# Nanobody mutations against an SRA1/Sec31 domain protein

A tryptophan sat on the largely helical binding site of this target, an SRA1/Sec31 domain-containing protein from fabids, with lysines, arginines and acidic residues elsewhere on the same surface. The binder was a 124-residue nanobody. All structures and binding effects here were model predictions, and experiments might show something different.

Target sequence: MSHQKSVITTLTRLFNETSEALGGARANPGKKREIEDNSRKIGALFAKLNSGDISRNAADKLVQLCQALDNGDFGTALQIQVLLTTSEWDECNFWLATLKRMIKTRQNVRL

Starting nanobody: EVQLVESGGGLVQPGGSLRLSCAASGRTISTLDMGWYRQAPGKGRELVAGIDGDTGITGYADSVKGRFTISRDNAKNTLYLQMNSLRPEDTAVYYCAFNELGGFDTSDTPDTYWGQGTLVTVSS

Here is the predicted structure of the unmutated complex.
Amino acid sequence: MSHQKSVITTLTRLFNETSEALGGARANPGKKREIEDNSRKIGALFAKLNSGDISRNAADKLVQLCQALDNGDFGTALQIQVLLTTSEWDECNFWLATLKRMIKTRQNVRL
Amino acid sequence: EVQLVESGGGLVQPGGSLRLSCAASGRTISTLDMGWYRQAPGKGRELVAGIDGDTGITGYADSVKGRFTISRDNAKNTLYLQMNSLRPEDTAVYYCAFNELGGFDTSDTPDTYWGQGTLVTVSS
């Protein structure tokens, strides 16, 4: 299984779970705009992953971040998001804060 | 009403320095993701530097790393951009901005608040 496919799978789950936490189909207008923005930003990341237009360092950190998410370790996922901010910001800044926002929203949801 | 007012632009020789200020009112900036953007004549806006509202961690476009420093003074509700070793390609209108949803987005969306800009000209 490719690392990029694994990242897309995990982040799709994060997006779906975050969207439900924001209200899903019953989201108020502010939360609906947040869901739409999350979709747009994550979609841009997925396009880069599918085309291979992502640096090895950013891809490696995304794999590690997604492994942490898969284990329910949101603290580690946020720490890796900070590393992307400090080391890969120019490449990642378009979607990086959205990733942080989704992780924080998911962290506050008890499953 | 939210207002962002940039100042500190001007004409400077290559190698010179300028410090830009972005005074905010109507909103506390200490927890906001805030950025400096620039738009050169005939070009789109580009993100130059950003500060993460939660952590205070800063990021820079590769073209300005090591030359520019973003900072904020929470007591004055003001964002700064220290620009050193200026080059002719740094010539642009500089804007500060934040987005209500967070993040650093060059798109002109209804959620983004922009200042009116300050002109920086780097010319010998």

Numbering ran sequentially along each chain, without an antibody scheme. At the start, the nanobody's L47 and F104 rested against that tryptophan, target W89. Binder D33, D52 and D54 paired with target K100, and binder D105 with target R40 and K41. Each mutant was compared with the baseline, the best design up to that point.

## D108E

D108E appeared to have no effect on predicted binding. In CDR3, D108 had made no lasting contact, whereas the longer glutamate reached target R40 and formed a salt bridge. Binder D105 also picked up target F94. These additions brought no clear benefit, and the mutation was not kept.

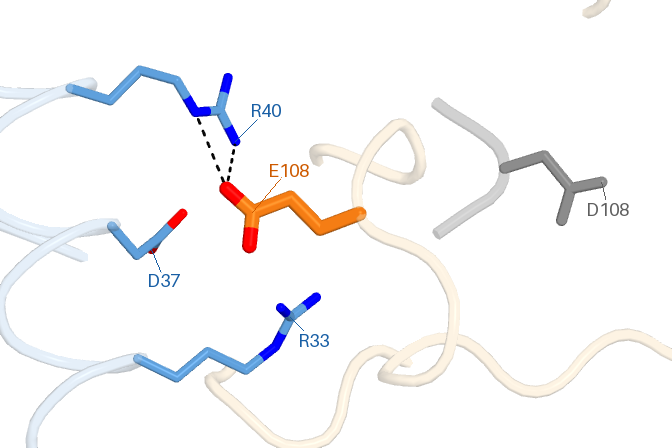
D108E near target R33, D37 and R40, with the old binder laid onto the new pose, the old side chain gray, the new one orange and target residues blue. Here and below, any dashes link polar atoms that lie close in one sampled model; the text goes by what most predictions agree on, which may be fewer bonds.

## G59N

If G59N was introduced, modelled binding stayed about the same. The CDR2 glycine had only grazed target W89, while asparagine lay against both T85 and W89. There seemed to be room for a modest side chain but no reward for it, so glycine stayed.

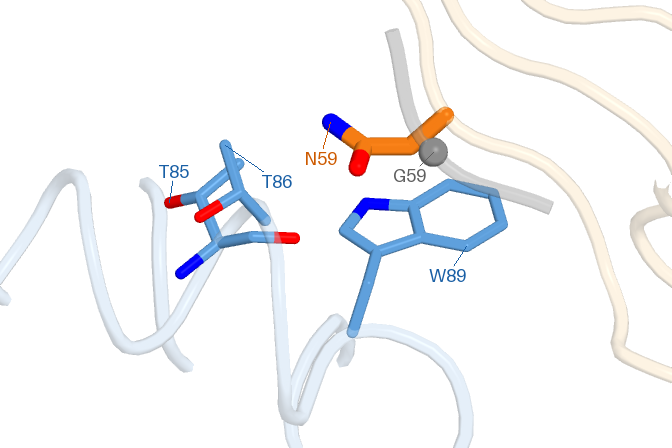
G59N beside target T85, T86 and W89.

## D33E

The D33E variant was predicted to bind about as well as the baseline. Either acid at this CDR1 position formed a salt bridge with target K100, whose flexible side chain could presumably accommodate both lengths. Aspartate was retained.

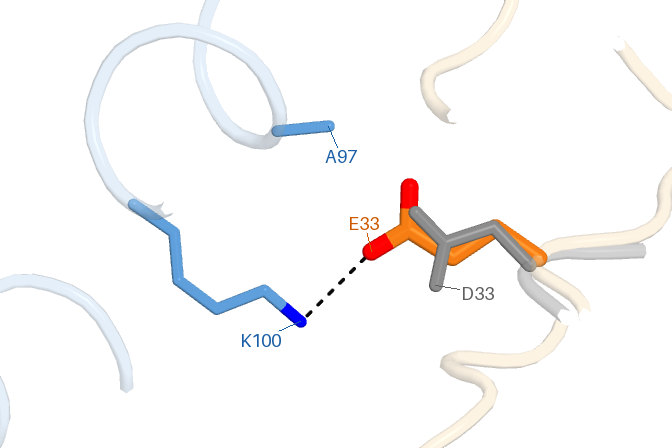
D33E with target A97 and K100.

## D105K

Upon D105K, the complex was predicted to form less readily. The CDR3 aspartate had paired with target R40 and K41, despite lying near the like-charged D37. Lysine found no stable partner, probably because those basic residues repelled it. Binder D62 also lost its backbone hydrogen bond with target D90, and the mutant was dropped.

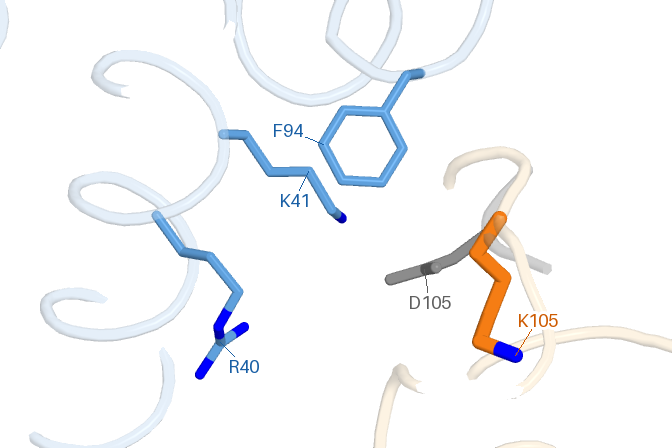
D105K near target R40, K41 and F94.

## F104I

F104I appeared to impair binding in the model and was rejected. Isoleucine still touched target W89, but a branched side chain may have fitted the indole less well than a flat ring. Other CDR3 contacts shifted too: binder D105 lost its salt bridge to target R40 and its packing against K41, while binder D108 and T109 gained hydrogen bonds to R40 and K41, respectively.

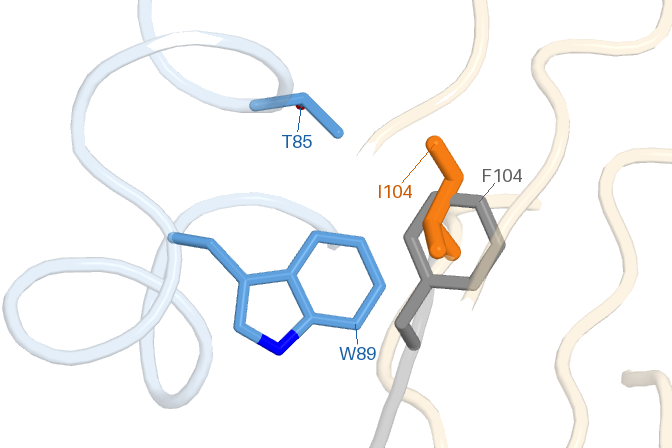
F104I with target T85 and W89, the old binder laid onto the new pose.

## D105Y

With D105Y in the binder, predicted binding stayed about the same. Tyrosine gave up the salt bridges but hydrogen-bonded to target K41, lay along it, and removed the acid next to target D37. A negative charge was thus dispensable here, suggesting that lysine's problem had been its positive charge. The baseline was unchanged.

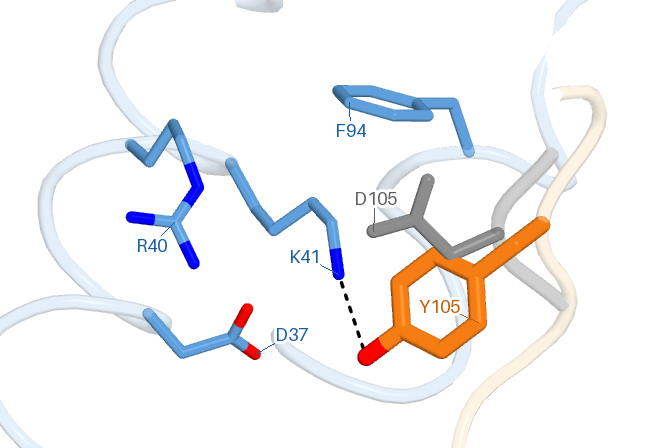
D105Y among target D37, R40, K41 and F94.

## T55D

The T55D variant was predicted to bind better and became the baseline. In CDR2, threonine had merely brushed target V82; aspartate joined the acids pairing with target K100, which likely explained the gain. Alongside this, binder I57 exchanged target T86 for T85, and framework K65 gained a hydrogen bond to the T86 backbone.

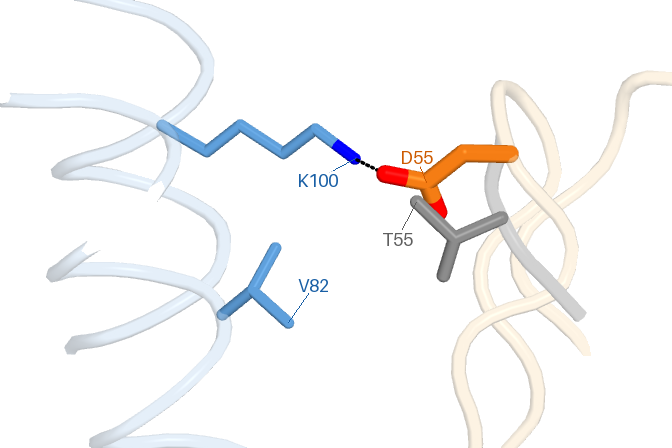
T55D with target V82 and K100.

## T109G

Upon T109G, the modelled complex formed as readily as before. Neither residue at this CDR3 position held a consistent contact with the target, so removing the side chain apparently cost little. Threonine was kept.

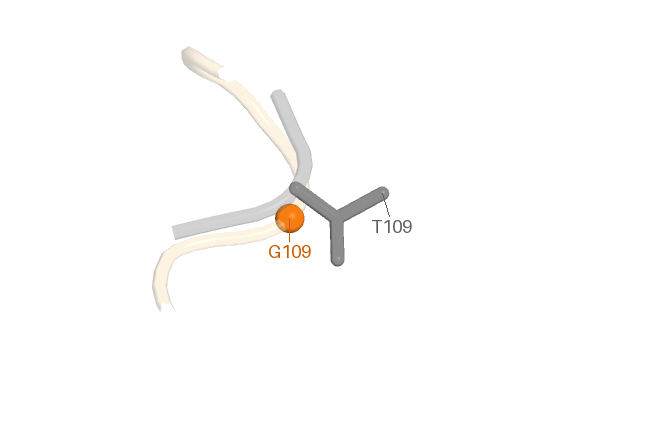
T109G, with no target residue close enough to be drawn.

## F104W

F104W appeared to improve predicted binding. Phenylalanine had rested on target W89, and the larger indole kept that contact while extending to A97. Covering more nonpolar surface was a plausible source of the gain. The baseline now carried T55D+F104W.

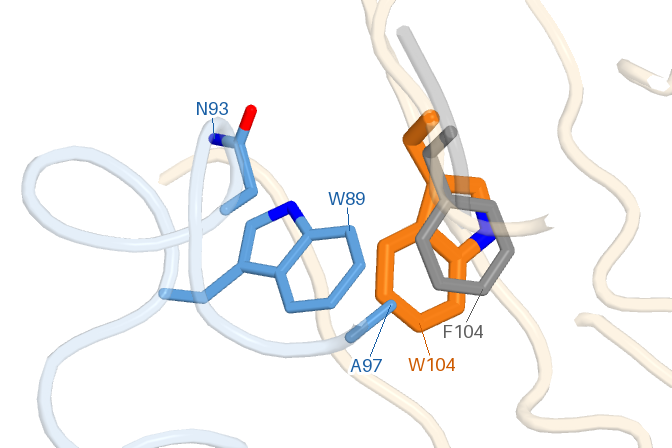
F104W with target W89, N93 and A97.

## S107D

If S107D was introduced, computed binding weakened. The CDR3 serine had been at the edge of target R40, and aspartate formed a salt bridge with it, while binder D105 lost contact with target F94. The contacts did not clearly explain the decline, although another acid in an already acidic loop may have carried a cost. Serine stayed.

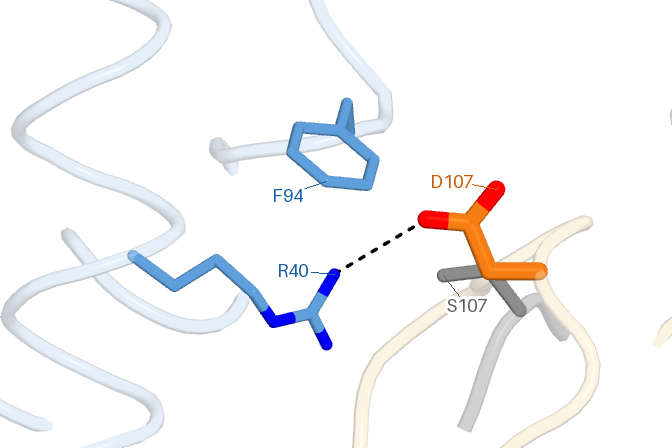
S107D near target R40 and F94.

## D52Y

The D52Y variant bound better in the prediction. This CDR2 aspartate had formed a salt bridge with target K100. Tyrosine instead lay against target T85, A97 and K100 and hydrogen-bonded to Q81 and T85. With other acids available to K100, a ring with a polar tip was probably worth more than the charge. Binder D105 lost target F94 here too, so that loss was not necessarily harmful. The baseline became D52Y+T55D+F104W.

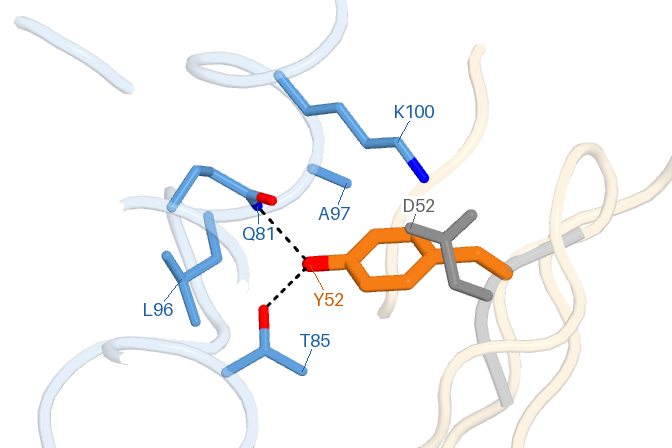
D52Y among target Q81, T85, L96, A97 and K100.

## G103F

Upon G103F, the complex was expected to form less readily. The CDR3 glycine had only skimmed target A97. Phenylalanine pressed against target D37 and K41, and binder L101 lost its contact with target E34. A nonpolar ring may have suited those charged neighbors poorly or displaced the loop, and it was not adopted.

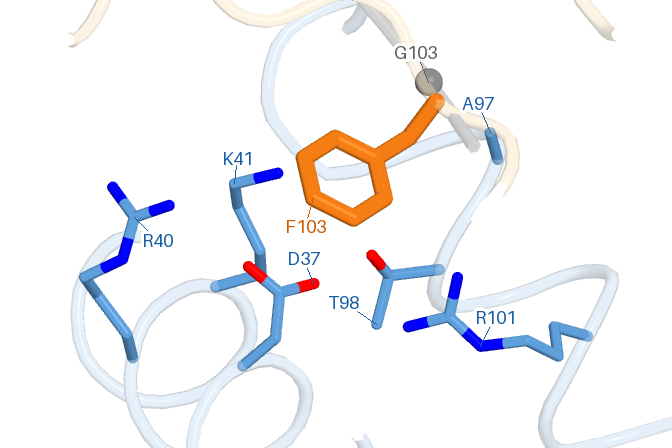
G103F near target D37, R40, K41, A97 and R101.

## G50D

G50D appeared to impair predicted binding severely and was discarded. The CDR2 glycine had made slight contact with target W89. The mutant could not be placed on the target with confidence, so its contacts were unknown. Crowding or burial of a charge beside the tryptophan were possible causes.

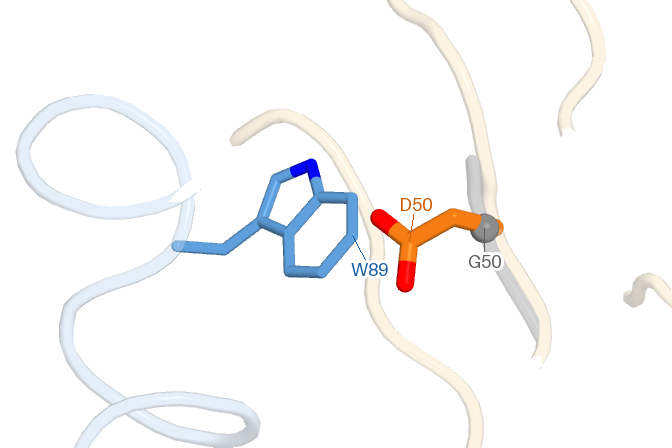
G50D beside target W89, the variant laid onto the earlier design's pose.

## L101F

With L101F introduced, modelled binding stayed about the same. Both CDR3 residues lay against target E34 and D37 and made a backbone hydrogen bond with target R101. Phenylalanine also reached target R33, without evident benefit, so leucine remained.

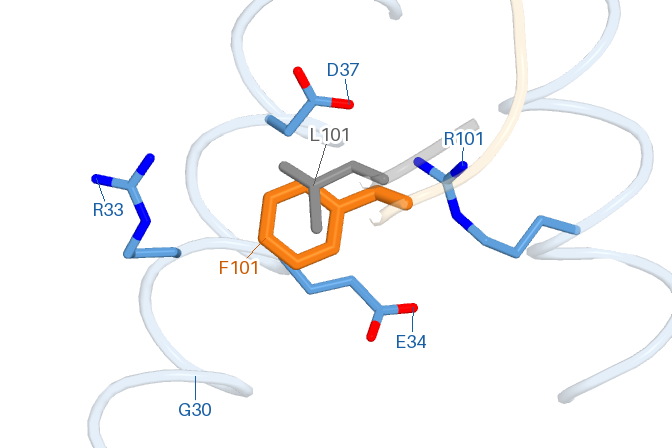
L101F with target R33, E34, D37 and R101.

## W104F

The W104F variant was predicted to bind about as well as the baseline. This reversion kept the contact with target W89 and gave up A97. Tryptophan's earlier advantage therefore looked uncertain or dependent on context, perhaps because binder Y52 now also covered A97. Tryptophan was retained.

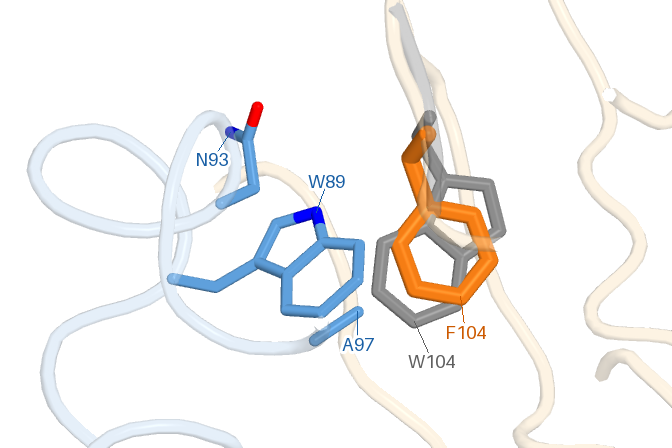
W104F with target W89, N93 and A97.

## G50L

Upon G50L, the modelled complex formed far less readily. Leucine made fuller contact with target W89 than glycine had, yet a hydrophobic match did not help. Since an uncharged residue also fared badly, lack of space seemed a likelier explanation than charge alone. Glycine stayed.

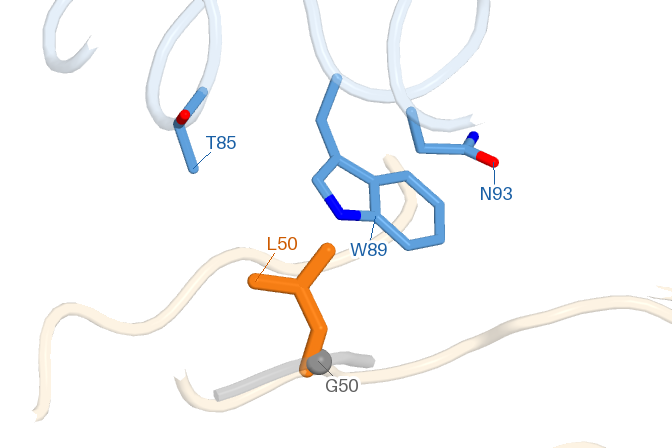
G50L near target T85, W89 and N93.

## Y52H

Y52H appeared to impair binding in the prediction. Histidine still touched target T85 and hydrogen-bonded to T85 and K100, but it lost the bond to Q81 and the packing against A97 and K100. The smaller ring probably could not span the patch as tyrosine did, and tyrosine was kept.

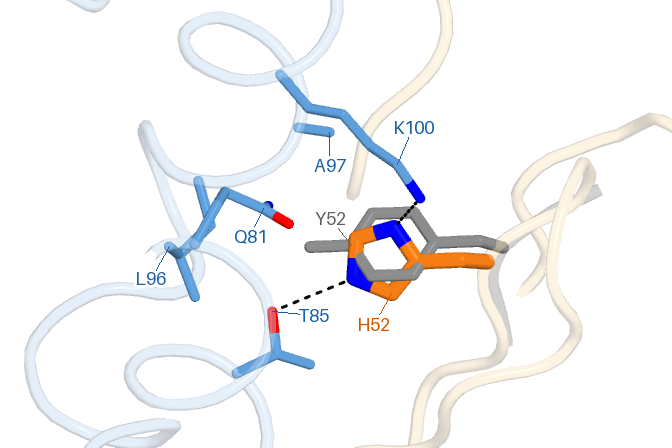
Y52H among target Q81, T85, L96, A97 and K100.

## G50I

If G50I was introduced, predicted binding weakened sharply. Like leucine, isoleucine lay against target W89, which glycine had just grazed. The contacts showed no specific defect, but the result again suggested that a side chain here obstructed a close approach. The mutant was rejected.

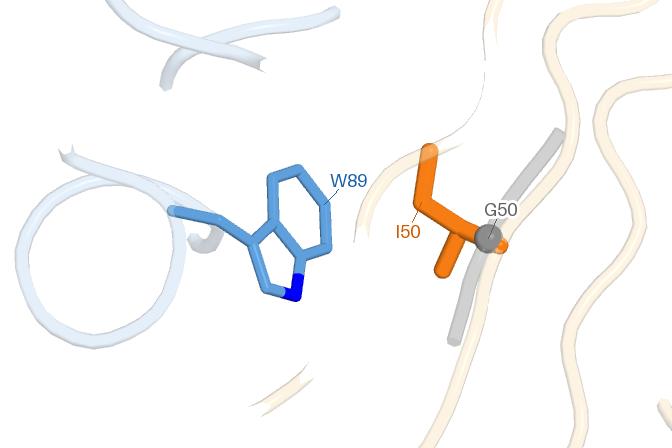
G50I beside target W89.

## G59R

The G59R variant was predicted to bind far worse and was not kept. Glycine had lightly touched target T85 and W89; arginine leaned on W89 and hydrogen-bonded to T86 and the T85 backbone. Binder S107 also gained a bond to target R40. However, binder Y52 lost its bonds to target Q81 and T85 and its contact with A97. Given that asparagine had been tolerated on an earlier baseline, arginine's length or charge may have disturbed the seating of CDR2.

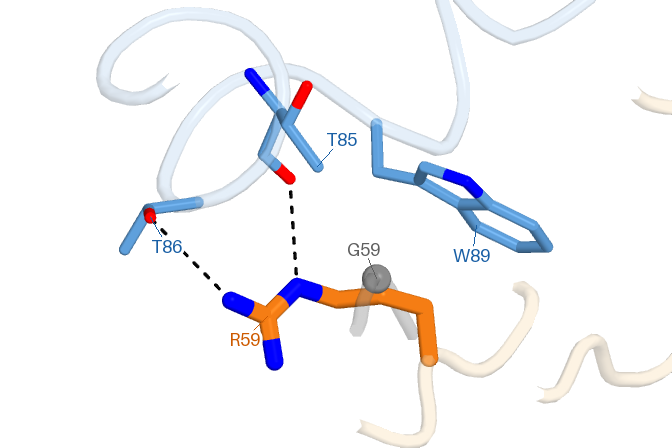
G59R with target T85, T86 and W89.

## The design with D52Y+T55D+F104W

The best design overall carried D52Y+T55D+F104W. It was predicted to bind far better than the starting nanobody, with a confidently modelled interface.

Final nanobody: EVQLVESGGGLVQPGGSLRLSCAASGRTISTLDMGWYRQAPGKGRELVAGIYGDDGITGYADSVKGRFTISRDNAKNTLYLQMNSLRPEDTAVYYCAFNELGGWDTSDTPDTYWGQGTLVTVSS

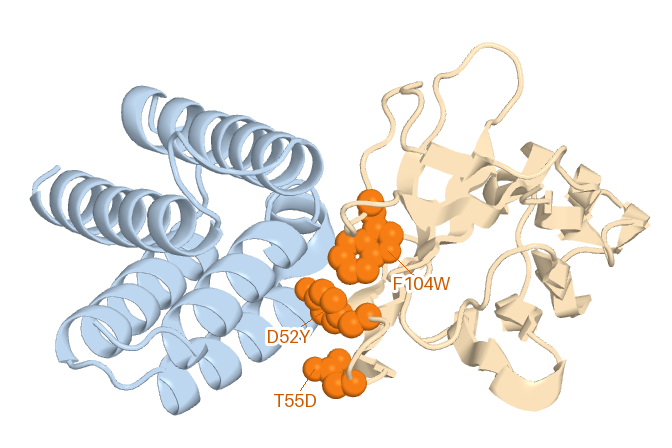
The whole final complex, with the target pale blue, the binder pale orange and side chains differing from the start as orange spheres.

## What the predictions favored

Around target W89, the predictions favored an aromatic residue at binder position 104, with tryptophan's edge over phenylalanine uncertain. Binder L47 covered target W89 and N93 but was never varied. Glycine was strongly preferred at position 50, where aspartate, leucine and isoleucine were all costly. Position 59 tolerated asparagine but not arginine.

Around target K100, the favored arrangement combined acids at binder positions 54 and 55 with tyrosine at 52, which reached across to target Q81, T85 and A97. Along the target's charged stretch from E34 to K41, binder position 101 accepted leucine or phenylalanine, and position 105 accepted aspartate or tyrosine. The changes to avoid there were lysine at 105, a bulky ring at 103 and an extra acid at 107. New contacts alone were a poor guide: added salt bridges to target R40 brought no predicted gain, and filling the space beside glycines was neutral at best.